# Fitting an antibody Fv to a polar surface on a CBM2 domain

How do you grip a surface made mostly of small and polar residues? This site on a CBM2 domain-containing protein from the Terrabacteria group is rich in asparagine, threonine, serine and alanine, with few aromatic or charged groups. Water already suits such polar groups well, so an antibody has to compensate for whatever water it displaces.

Target sequence: MAYTATSWSNGFTGDVTITNTGGAAVNGWALAFSFPNGQQVTNSWNAAVTQSGAAVTARNAGYNGTIAAGGTVSFGFQGTHGGTNQPPTGWALNGSPCTT

Starting Fv: VH: EVQLVQSGAEVKKPGASVKVSCKASGYTFTRYMIHWVRQAPGQGLEWIGGIDPNLGTTIYRRKFQGRVTMTADTSTSTVYMELSSLRSEDTAVYYCARINLNEPHYWGQGTLVTVSS VL: DVQVTQSPSSLSASVGDRVTITCRSSQSLYDGFGYNYLSWYLHKPGKAPQLLIYEVSNRASGVPDRFSGSGSGTDFTLTISSLQPEDFATYYCMQHRSFSITFGQGTKVEIK

Predicted starting complex, target first:
């Protein structure tokens, strides 16, 4: 998976691309990750995003829930930070750790 | 202001193809999927499929698989839907829409496609 | 594909009436974490569909508070507490879970 953020003084957007490097389609993706700096998600697109403390889960929007073998899907969110905005850690797709 | 502006009405014969355009403005074109929905006379709304303009990836309803192609041109912020092997039952108003989990949702004005012999 | 079925298919009502429309999904629209993939649209002839309610019960901006939604899982309801002249239209529920978007067949609300 790939992550890019665009930050400003108290906010940011995060853009995520998930690539299925496996040999079989992924049906019904959910991506888990953790924010290291107290970031809070305030809005999202192409995913249902829920957050509990540092832990975040982004689940597919239904219509983009299948990732063909070798295929990709993207989603994004807007959030807040307190001045430090390091990338999330602990990325896992459907419970399996992701390569970055 | 977000706008989705579609190309004009089309009249086609059975067996032909039609290509409808949808020009987006007022937002970051590559962030949101564009979906196509149609309504045949006397019928309800029917989803055809969607395209992710950033990746160019598409998802088509199984019924349309093999007859529909959706493309996006990021330089003009325009999505296209082409439906081939037209039949009389494809006569409908075709809408493009920016649908998300939450509000807002935006819809084009609709494009009437008439298939008649 | 997930099917959604509305009831009734049509109804006749007077201004001021309370109207209830139901939507039932063939599969649960609940994600297990607090999200149900169900919205309601209003559609008038010659106009584009208009979002009324998203995620079951949240009114879209500009939608009057006489519109409310409820339900979860497979059973959902749209209620219009006091029907107004501008509310005569066709109403659709829309699901977007399970890799597709599906609309109900529509409920036409007509003046009595």
């Amino acid at each position: 998976m790939a992550y890019t953020a665009t930050s400003w003084s108290n906010g940011f957007t995060g853009d995520v691309t998930i690539t299925n490097t496996g040999g079989a389609a992924v049906n019904g993706w959910a991506l888990a990750f953790s924010f290291p700096n107290g970031q809070q998600v305030t809005n999202s697109w192409n995913a249902a995003v829920t957050q509990s403390g540092a832990a975040v889960t982004a689940r597919n929007a239904g219509y983009n829930g299948t990732i063909a073998a070798g295929g990709t899907v993207s989603f994004g969110f807007q959030g807040t930070h307190g001045g430090t905005n390091q990338p999330p850690t602990g990325w896992a797709l459907n419970g399996s750790p992701c390569t970055t | 202001e977000v706008q989705l502006v579609q190309s004009g009405a089309e009249v086609k014969k059975p067996g032909a193809s039609v290509k409808v355009s949808c020009k987006a403005s007022g937002y970051t074109f590559t962030r949101y999927m564009i979906h196509w929905v149609r309504q045949a006379p006397g019928q309800g709304l029917e989803w055809i499929g969607g395209i992710d303009p950033n990746l160019g990836t598409t998802i088509y309803r199984r019924k349309f698989q093999g007859r529909v192609t959706m493309t996006a041109d990021t330089s003009t912020s325009t999505v296209y839907m082409e439906l081939s092997s037209l039949r009389s039952e494809d006569t409908a108003v075709y809408y493009c829409a920016r649908i998300n989990l939450n509000e807002p949702h935006y819809w084009g004005q609709g494009t009437l496609v008439t298939v008649s012999s | 594909d997930v099917q959604v079925t509305q009831s009734p298919s049509s109804l006749s009502a007077s201004v001021g009436d309370r109207v209830t429309i139901t939507c039932r999904s063939s599969q649960s629209l609940y994600d297990g974490f607090g999200y149900n993939y169900l919205s309601w649209y209003l559609h008038k002839p010659g106009k584009a569909p208009q979002l009324l309610i998203y995620e079951v019960s949240n009114r879209a901006s500009g939608v009057p508070d006489r519109f409310s939604g409820s339900g979860s899982g497979t059973d959902f309801t749209l209620t219009i507490s006091s029907l107004q002249p501008e509310d005569f239209a066709t109403y659709y529920c829309m699901q977007h879970r399970s890799f597709s978007i599906t609309f109900g067949q529509g409920t036409k609300v007509e003046i009595k």

Every structure and outcome here is a computed view of the interface, and none comes from a lab measurement. HC and LC mark the binder's heavy and light chains, each numbered sequentially rather than by an antibody scheme. Each design is compared with the baseline, meaning the best design up to that point.

## CDR-H3 and the light chain loops

Tyrosine in place of HC Asn100 sends predicted binding down relative to the starting Fv. A small amide in CDR-H3 becomes a bulky aromatic ring, but neither version can be placed reliably on the target, so there are no contacts to explain the drop. Asn100 stays.

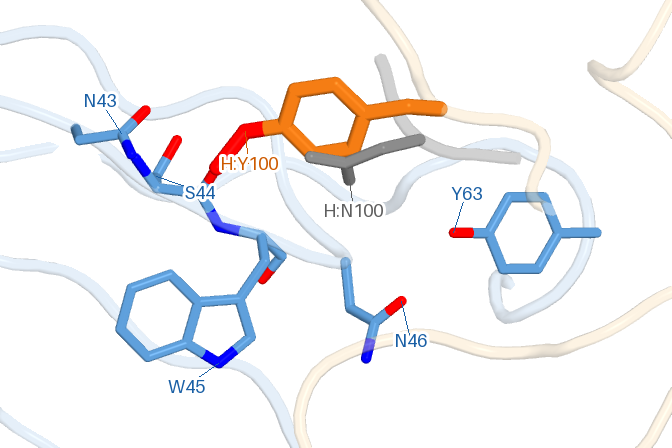
Tyrosine (orange) in place of HC Asn100 (gray), with target Asn43, Ser44, Trp45, Asn46 and Tyr63 in blue. Here and below, any dashes link polar atoms that lie close in one sampled model; the discussion ignores those that don't recur across predictions.

With valine in place of LC Tyr35, the binder is predicted to hold the target about as firmly as before. This CDR-L1 mutation trades a ring for a short branched side chain. The binding geometry remains uncertain in both versions, so the tie says little about the position, and Tyr35 is kept.

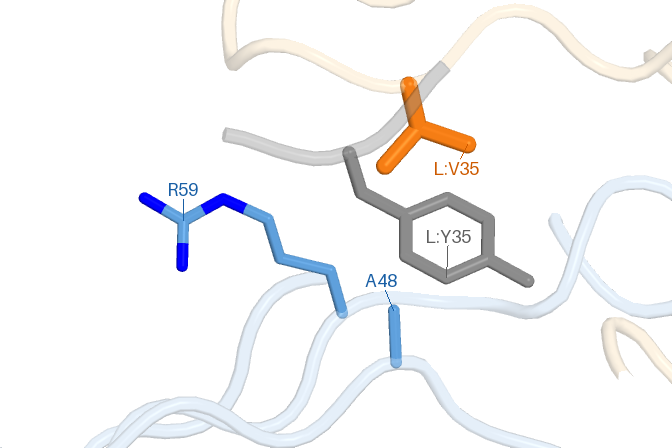
Valine in place of LC Tyr35, with target Ala48 and Arg59.

Putting aspartate in place of LC Phe99 boosts predicted affinity for the target. The phenylalanine version has no dependable placement, whereas this one settles into a defined arrangement. In CDR-L3, Asp99 makes a backbone-to-backbone hydrogen bond with target Gly62, and its side chain bonds to the backbone of target Gly65 and Thr66. It also hydrogen bonds to the Thr66 side chain and rests against it. A short carboxylate is a good acceptor for backbone NH groups and hydroxyls, which probably explains its advantage over a phenyl ring. This becomes the baseline.

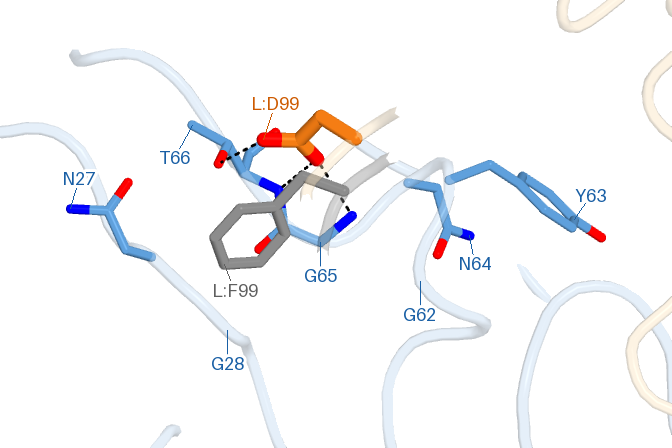
Aspartate in place of LC Phe99, with the target loop from Gly62 to Thr66.

## CDR-H1 beside target Trp45

Asparagine in place of HC Arg31 neither helps nor hurts modelled binding. The arginine hydrogen bonds to target Thr13, lies against Thr13 and Trp45, and uses its backbone to bond to Asn46. Asparagine gives up Thr13, keeps the other contacts and adds a backbone hydrogen bond to Trp45. Either the reach to Thr13 is worth little or the new bond offsets its loss. The baseline keeps Arg31.

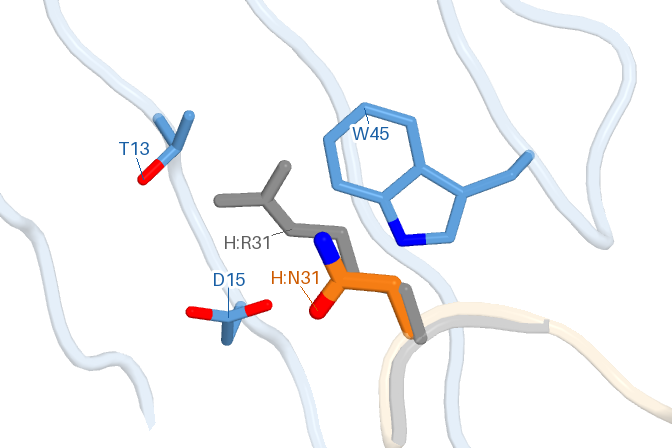
Asparagine in place of HC Arg31, with target Thr13, Asp15 and Trp45.

Phenylalanine in place of HC Tyr32 leaves computed binding flat. Both rings sit against target Trp45, suggesting that the ring supplies the contact and the hydroxyl adds little. The mutation is not carried forward.

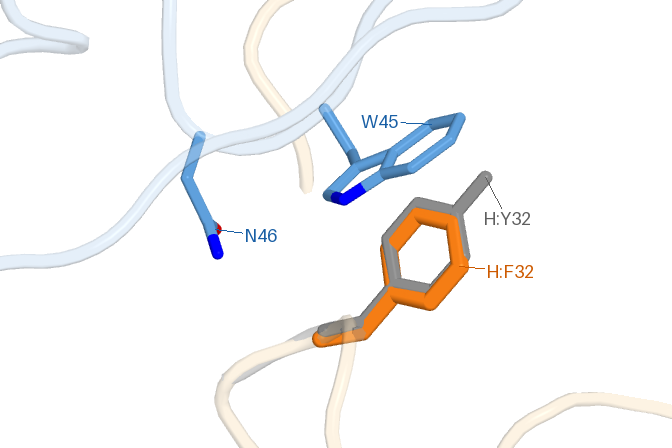
Phenylalanine in place of HC Tyr32, with target Trp45 and Asn46.

## The light chain around target Gly62

With asparagine in place of LC Ser98, the binder is expected to hold the target more firmly. Serine only grazes target Gly62, while asparagine pairs with it through a backbone-to-backbone hydrogen bond. Since that bond belongs to the main chain, the side chain may act by favoring a suitable CDR-L3 shape. The gain comes despite the loss of a salt bridge between LC Asp31 and target Arg59. Asn98 joins the baseline.

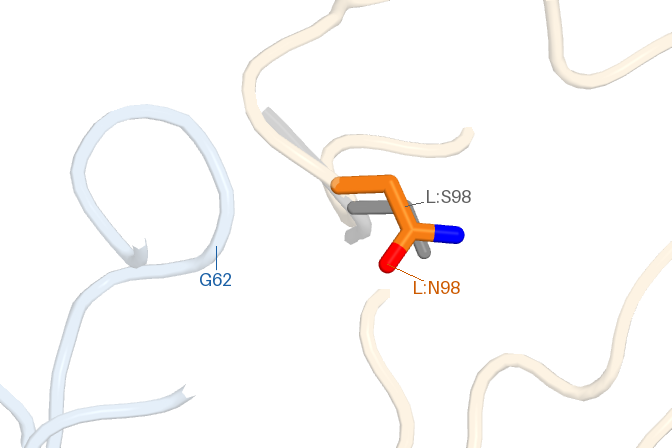
Asparagine in place of LC Ser98, with target Gly62.

Placing phenylalanine where LC Tyr37 sits spares predicted affinity. This CDR-L1 tyrosine hydrogen bonds to the backbone and side chain of target Asn60 and lies against Ala61 and Gly62. Phenylalanine retains only the packing. The hydroxyl's bonds may do little more than repay the cost of taking it out of water. Tyr37 remains.

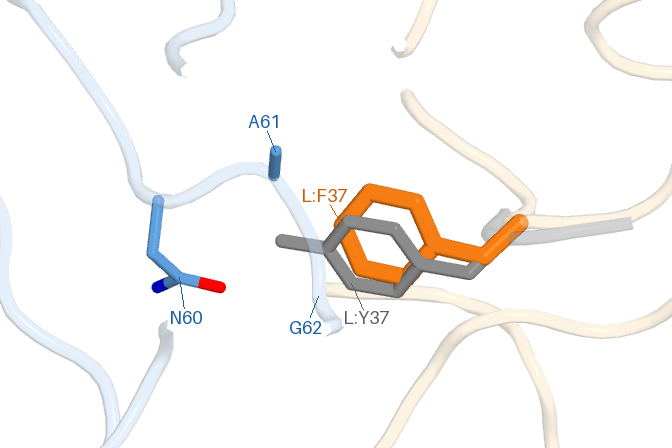
Phenylalanine in place of LC Tyr37, with target Asn60, Ala61 and Gly62.

Arginine in place of LC Asp99 hurts modelled binding. The backbone bond to target Gly62 survives and arginine leans on Thr66, but the hydrogen bonds to Gly65 and Thr66 disappear. LC Asp31 regains its salt bridge to target Arg59, without making up the difference. Like phenylalanine, arginine has no side-chain acceptor, which supports the idea that this part of the target wants one. Asp99 stays.

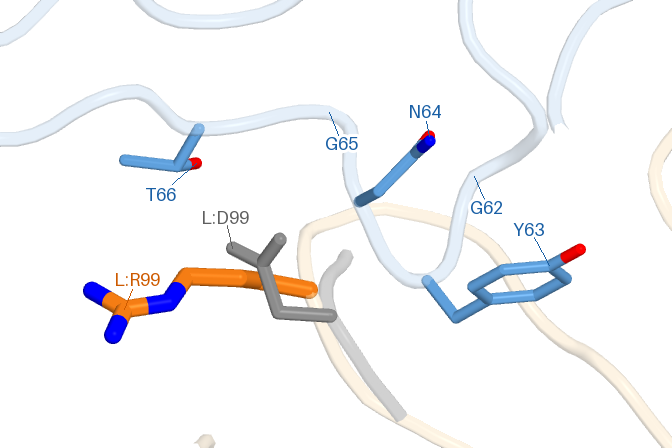
Arginine in place of LC Asp99, with target Gly62, Tyr63, Asn64, Gly65 and Thr66.

Arginine in place of LC His96 takes predicted binding below the baseline. Either CDR-L3 residue hydrogen bonds to the backbone of target Ala61, pairs backbone to backbone with Tyr63 and packs against that tyrosine. The mutant even gains the salt bridge from LC Asp31 to target Arg59, plus contact between LC Ile101 and target Tyr63. The contacts do not explain the loss, though added length or charge could be costly here. His96 is kept.

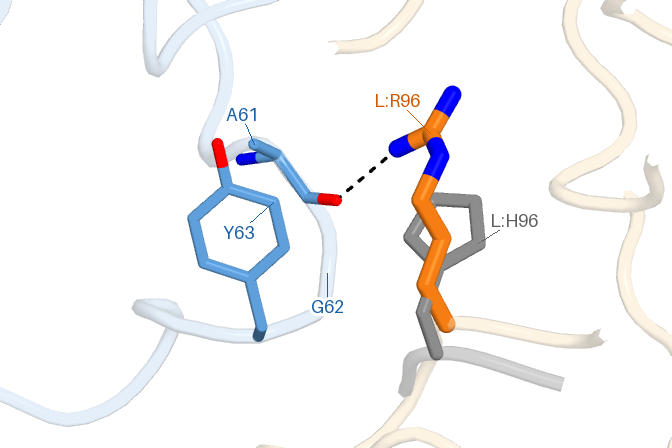
Arginine in place of LC His96, with target Ala61, Gly62 and Tyr63.

With leucine in place of LC Arg97, the modelled hold on the target is less firm. Both residues merely brush target Gly62, so direct contacts offer no explanation. An effect on the shape or charge of CDR-L3 is possible. The baseline retains Arg97.

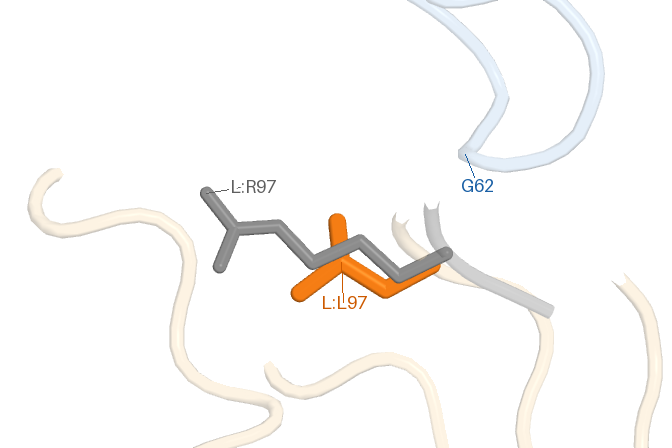
Leucine in place of LC Arg97, with target Gly62.

## The heavy chain across the target's loops and strands

Putting tyrosine in place of HC Met33 raises computed affinity. From this CDR-H1 position, methionine contacts only target Tyr63, while tyrosine spans Asn46, Tyr63 and Asn64. Elsewhere, HC Asn54 picks up a hydrogen bond to target Ser74. A broad, rigid ring plausibly bridges these target loops better than a flexible thioether does. Tyr33 is carried forward.

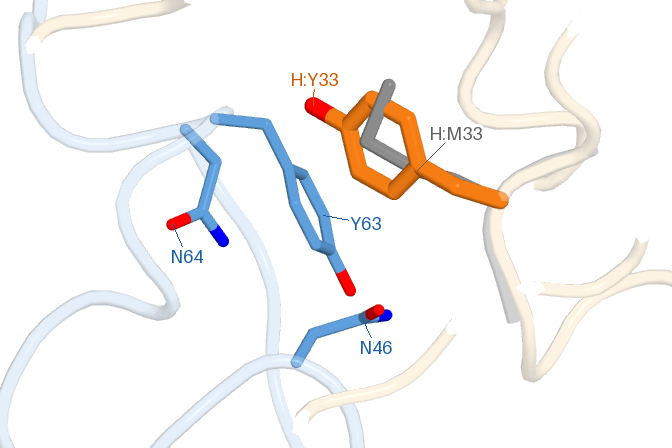
Tyrosine in place of HC Met33, with target Asn46, Tyr63 and Asn64.

Phenylalanine in place of HC Tyr32, now evaluated beside HC Tyr33, neither improves nor weakens predicted binding. Either ring again rests on target Trp45, so the hydroxyl appears dispensable with the new neighbor too. Tyr32 stays in the baseline.

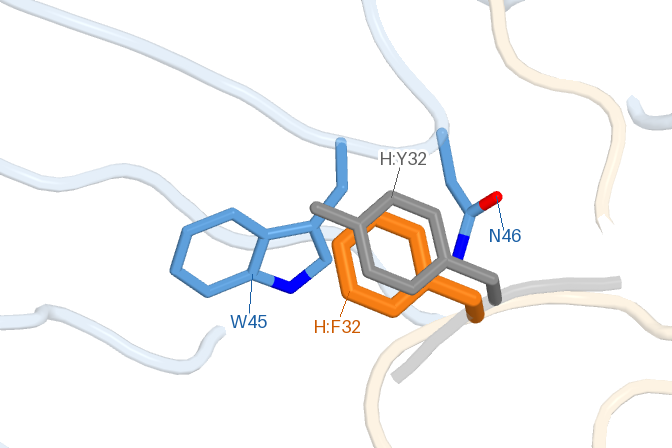
Phenylalanine in place of HC Tyr32, shown with target Trp45 and Asn46.

With lysine in place of HC Asn54, the binder is predicted to grip the target more firmly. This CDR-H2 mutation exchanges the hydrogen bond to target Ser74 for glancing contact with Asp15, Thr17 and Ser74, which hardly accounts for a gain. Lysine's positive charge may be attracted to target Asp15, although no salt bridge appears. Lys54 enters the baseline.

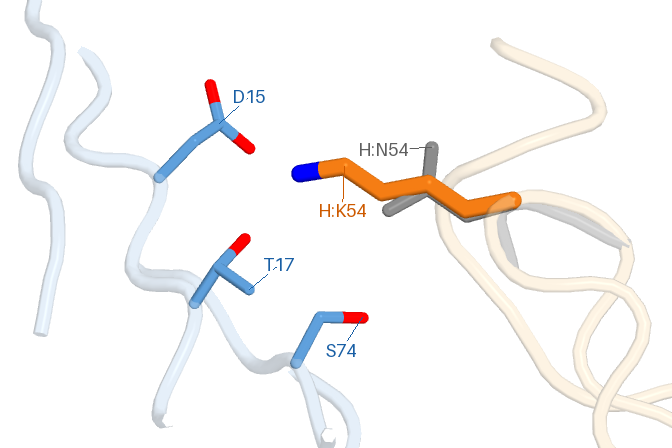
Lysine in place of HC Asn54, with target Asp15, Thr17 and Ser74.

Proline in place of HC Leu101 boosts expected affinity. Leucine in CDR-H3 lies against target Asn46, Ala47, Ala48 and Ala61, and proline keeps only the alanine contacts. New hydrogen bonds run from the HC Tyr33 backbone to target Asn46 and from HC Asn102 to target Asn43. Meanwhile, target Tyr63 loses its packing with HC Ile59 and its backbone bond with LC His96.

Proline's compact ring may suit the alanine patch while stiffening the loop in a useful shape, though with so much shifting the cause is uncertain. This design becomes the baseline.

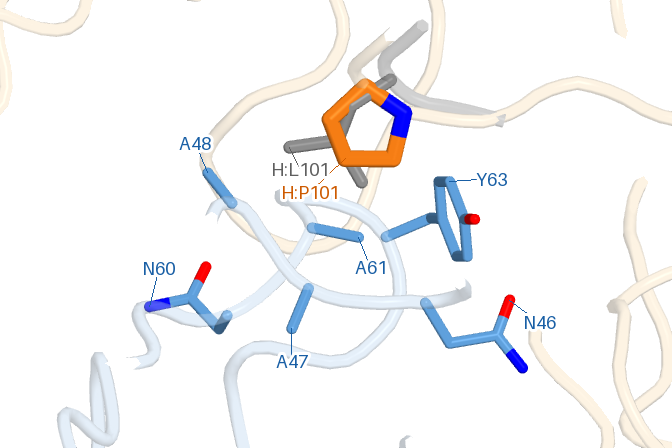
Proline in place of HC Leu101, with target Asn46, Ala47, Ala48 and Ala61.

## Both chains near target Tyr63

Aspartate in place of LC His96 hurts predicted binding severely. Histidine's hydrogen bond to the backbone of target Ala61 gives way to packing and a backbone-to-backbone bond with Gly62. Elsewhere, LC Ser100 gains a backbone bond with target Gly62 and HC Ile59 returns to target Tyr63, while HC Leu55 loses contact with target Ser74.

A charged aspartate side chain cannot donate a hydrogen bond to a backbone carbonyl, and it is expensive to bury. Arginine keeps the Ala61 bond yet also falls short, so this position seems to prefer a moderately sized donor that can remain neutral. His96 stays.

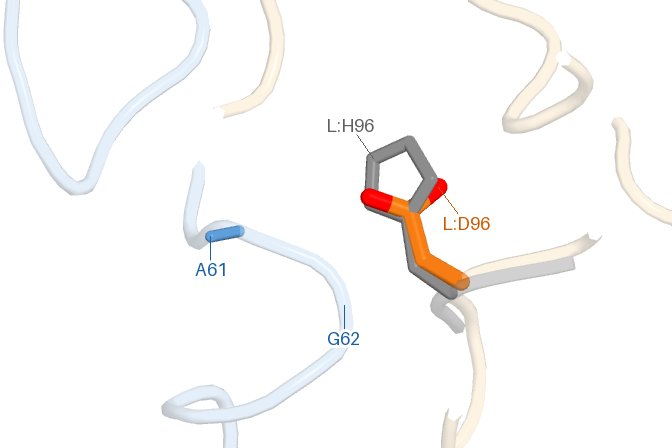
Aspartate in place of LC His96, with target Ala61 and Gly62.

Alanine in place of HC Tyr33 brings computed binding down from the baseline. The backbone bond to target Asn46 and contact with Tyr63 persist, but packing against Asn46 and Asn64 is gone. HC Arg31 gains packing and a hydrogen bond with target Thr13 and a salt bridge with target Asp15, without rescuing the design. Tyrosine outranks both methionine and alanine here, probably because of its wider coverage, and it is retained.

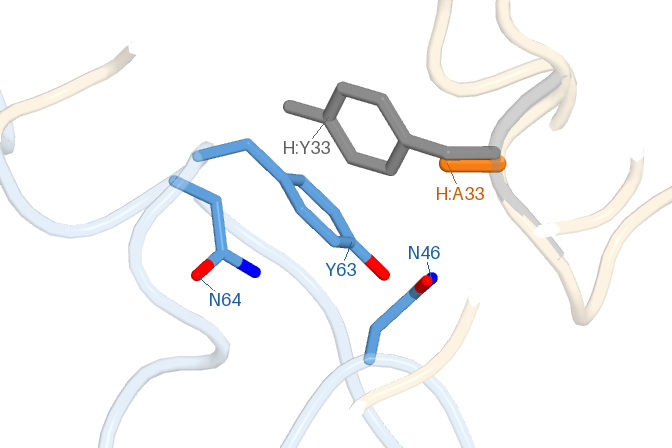
Alanine in place of HC Tyr33, with target Asn46, Tyr63 and Asn64.

## The whole interface

The best design overall carries Tyr33, Lys54 and Pro101 on the HC, with Asn98 and Asp99 on the LC. Its predicted binding is far better than that of the starting Fv, and its interface is modelled with confidence.

Best design: VH: EVQLVQSGAEVKKPGASVKVSCKASGYTFTRYYIHWVRQAPGQGLEWIGGIDPKLGTTIYRRKFQGRVTMTADTSTSTVYMELSSLRSEDTAVYYCARINPNEPHYWGQGTLVTVSS VL: DVQVTQSPSSLSASVGDRVTITCRSSQSLYDGFGYNYLSWYLHKPGKAPQLLIYEVSNRASGVPDRFSGSGSGTDFTLTISSLQPEDFATYYCMQHRNDSITFGQGTKVEIK

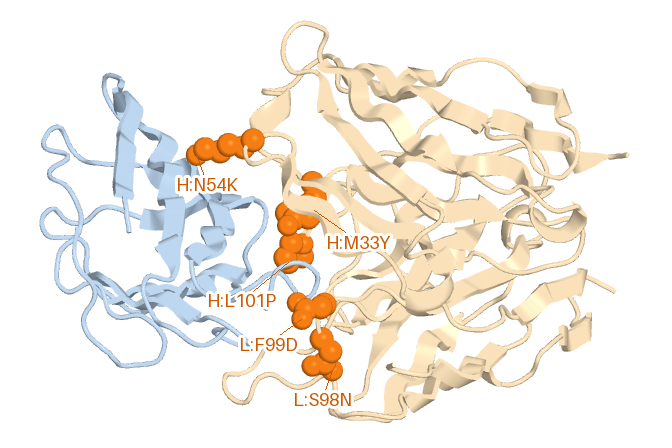
The whole complex, with the target pale blue, the binder pale orange and side chains that differ from the start as orange spheres.

The predictions favor a binder that satisfies the exposed backbone of the target loop from Ala61 to Thr66. That means a short acceptor, aspartate, at LC 99 and histidine at LC 96. Between them, asparagine is preferred to serine at LC 98 and arginine to leucine at LC 97, perhaps for the sake of loop shape.

On the heavy chain, they favor a broad aromatic at HC 33 across target Asn46, Tyr63 and Asn64, a compact proline at HC 101 on the alanine patch, and lysine at HC 54 near target Asp15 and Ser74. Either tyrosine or phenylalanine serves at HC 32, against target Trp45, and at LC 37, against target Ala61 and Gly62. HC 31 accepts arginine or asparagine.

The predictions argue most strongly against aspartate at LC 96. They also disfavor arginine there, phenylalanine or arginine at LC 99, trimming HC 33 to alanine and, with less structural support, tyrosine at HC 100. An added salt bridge to target Arg59 or Asp15 does not by itself signal better predicted binding, so give priority to backbone hydrogen bonding and a close fit against the target's loops.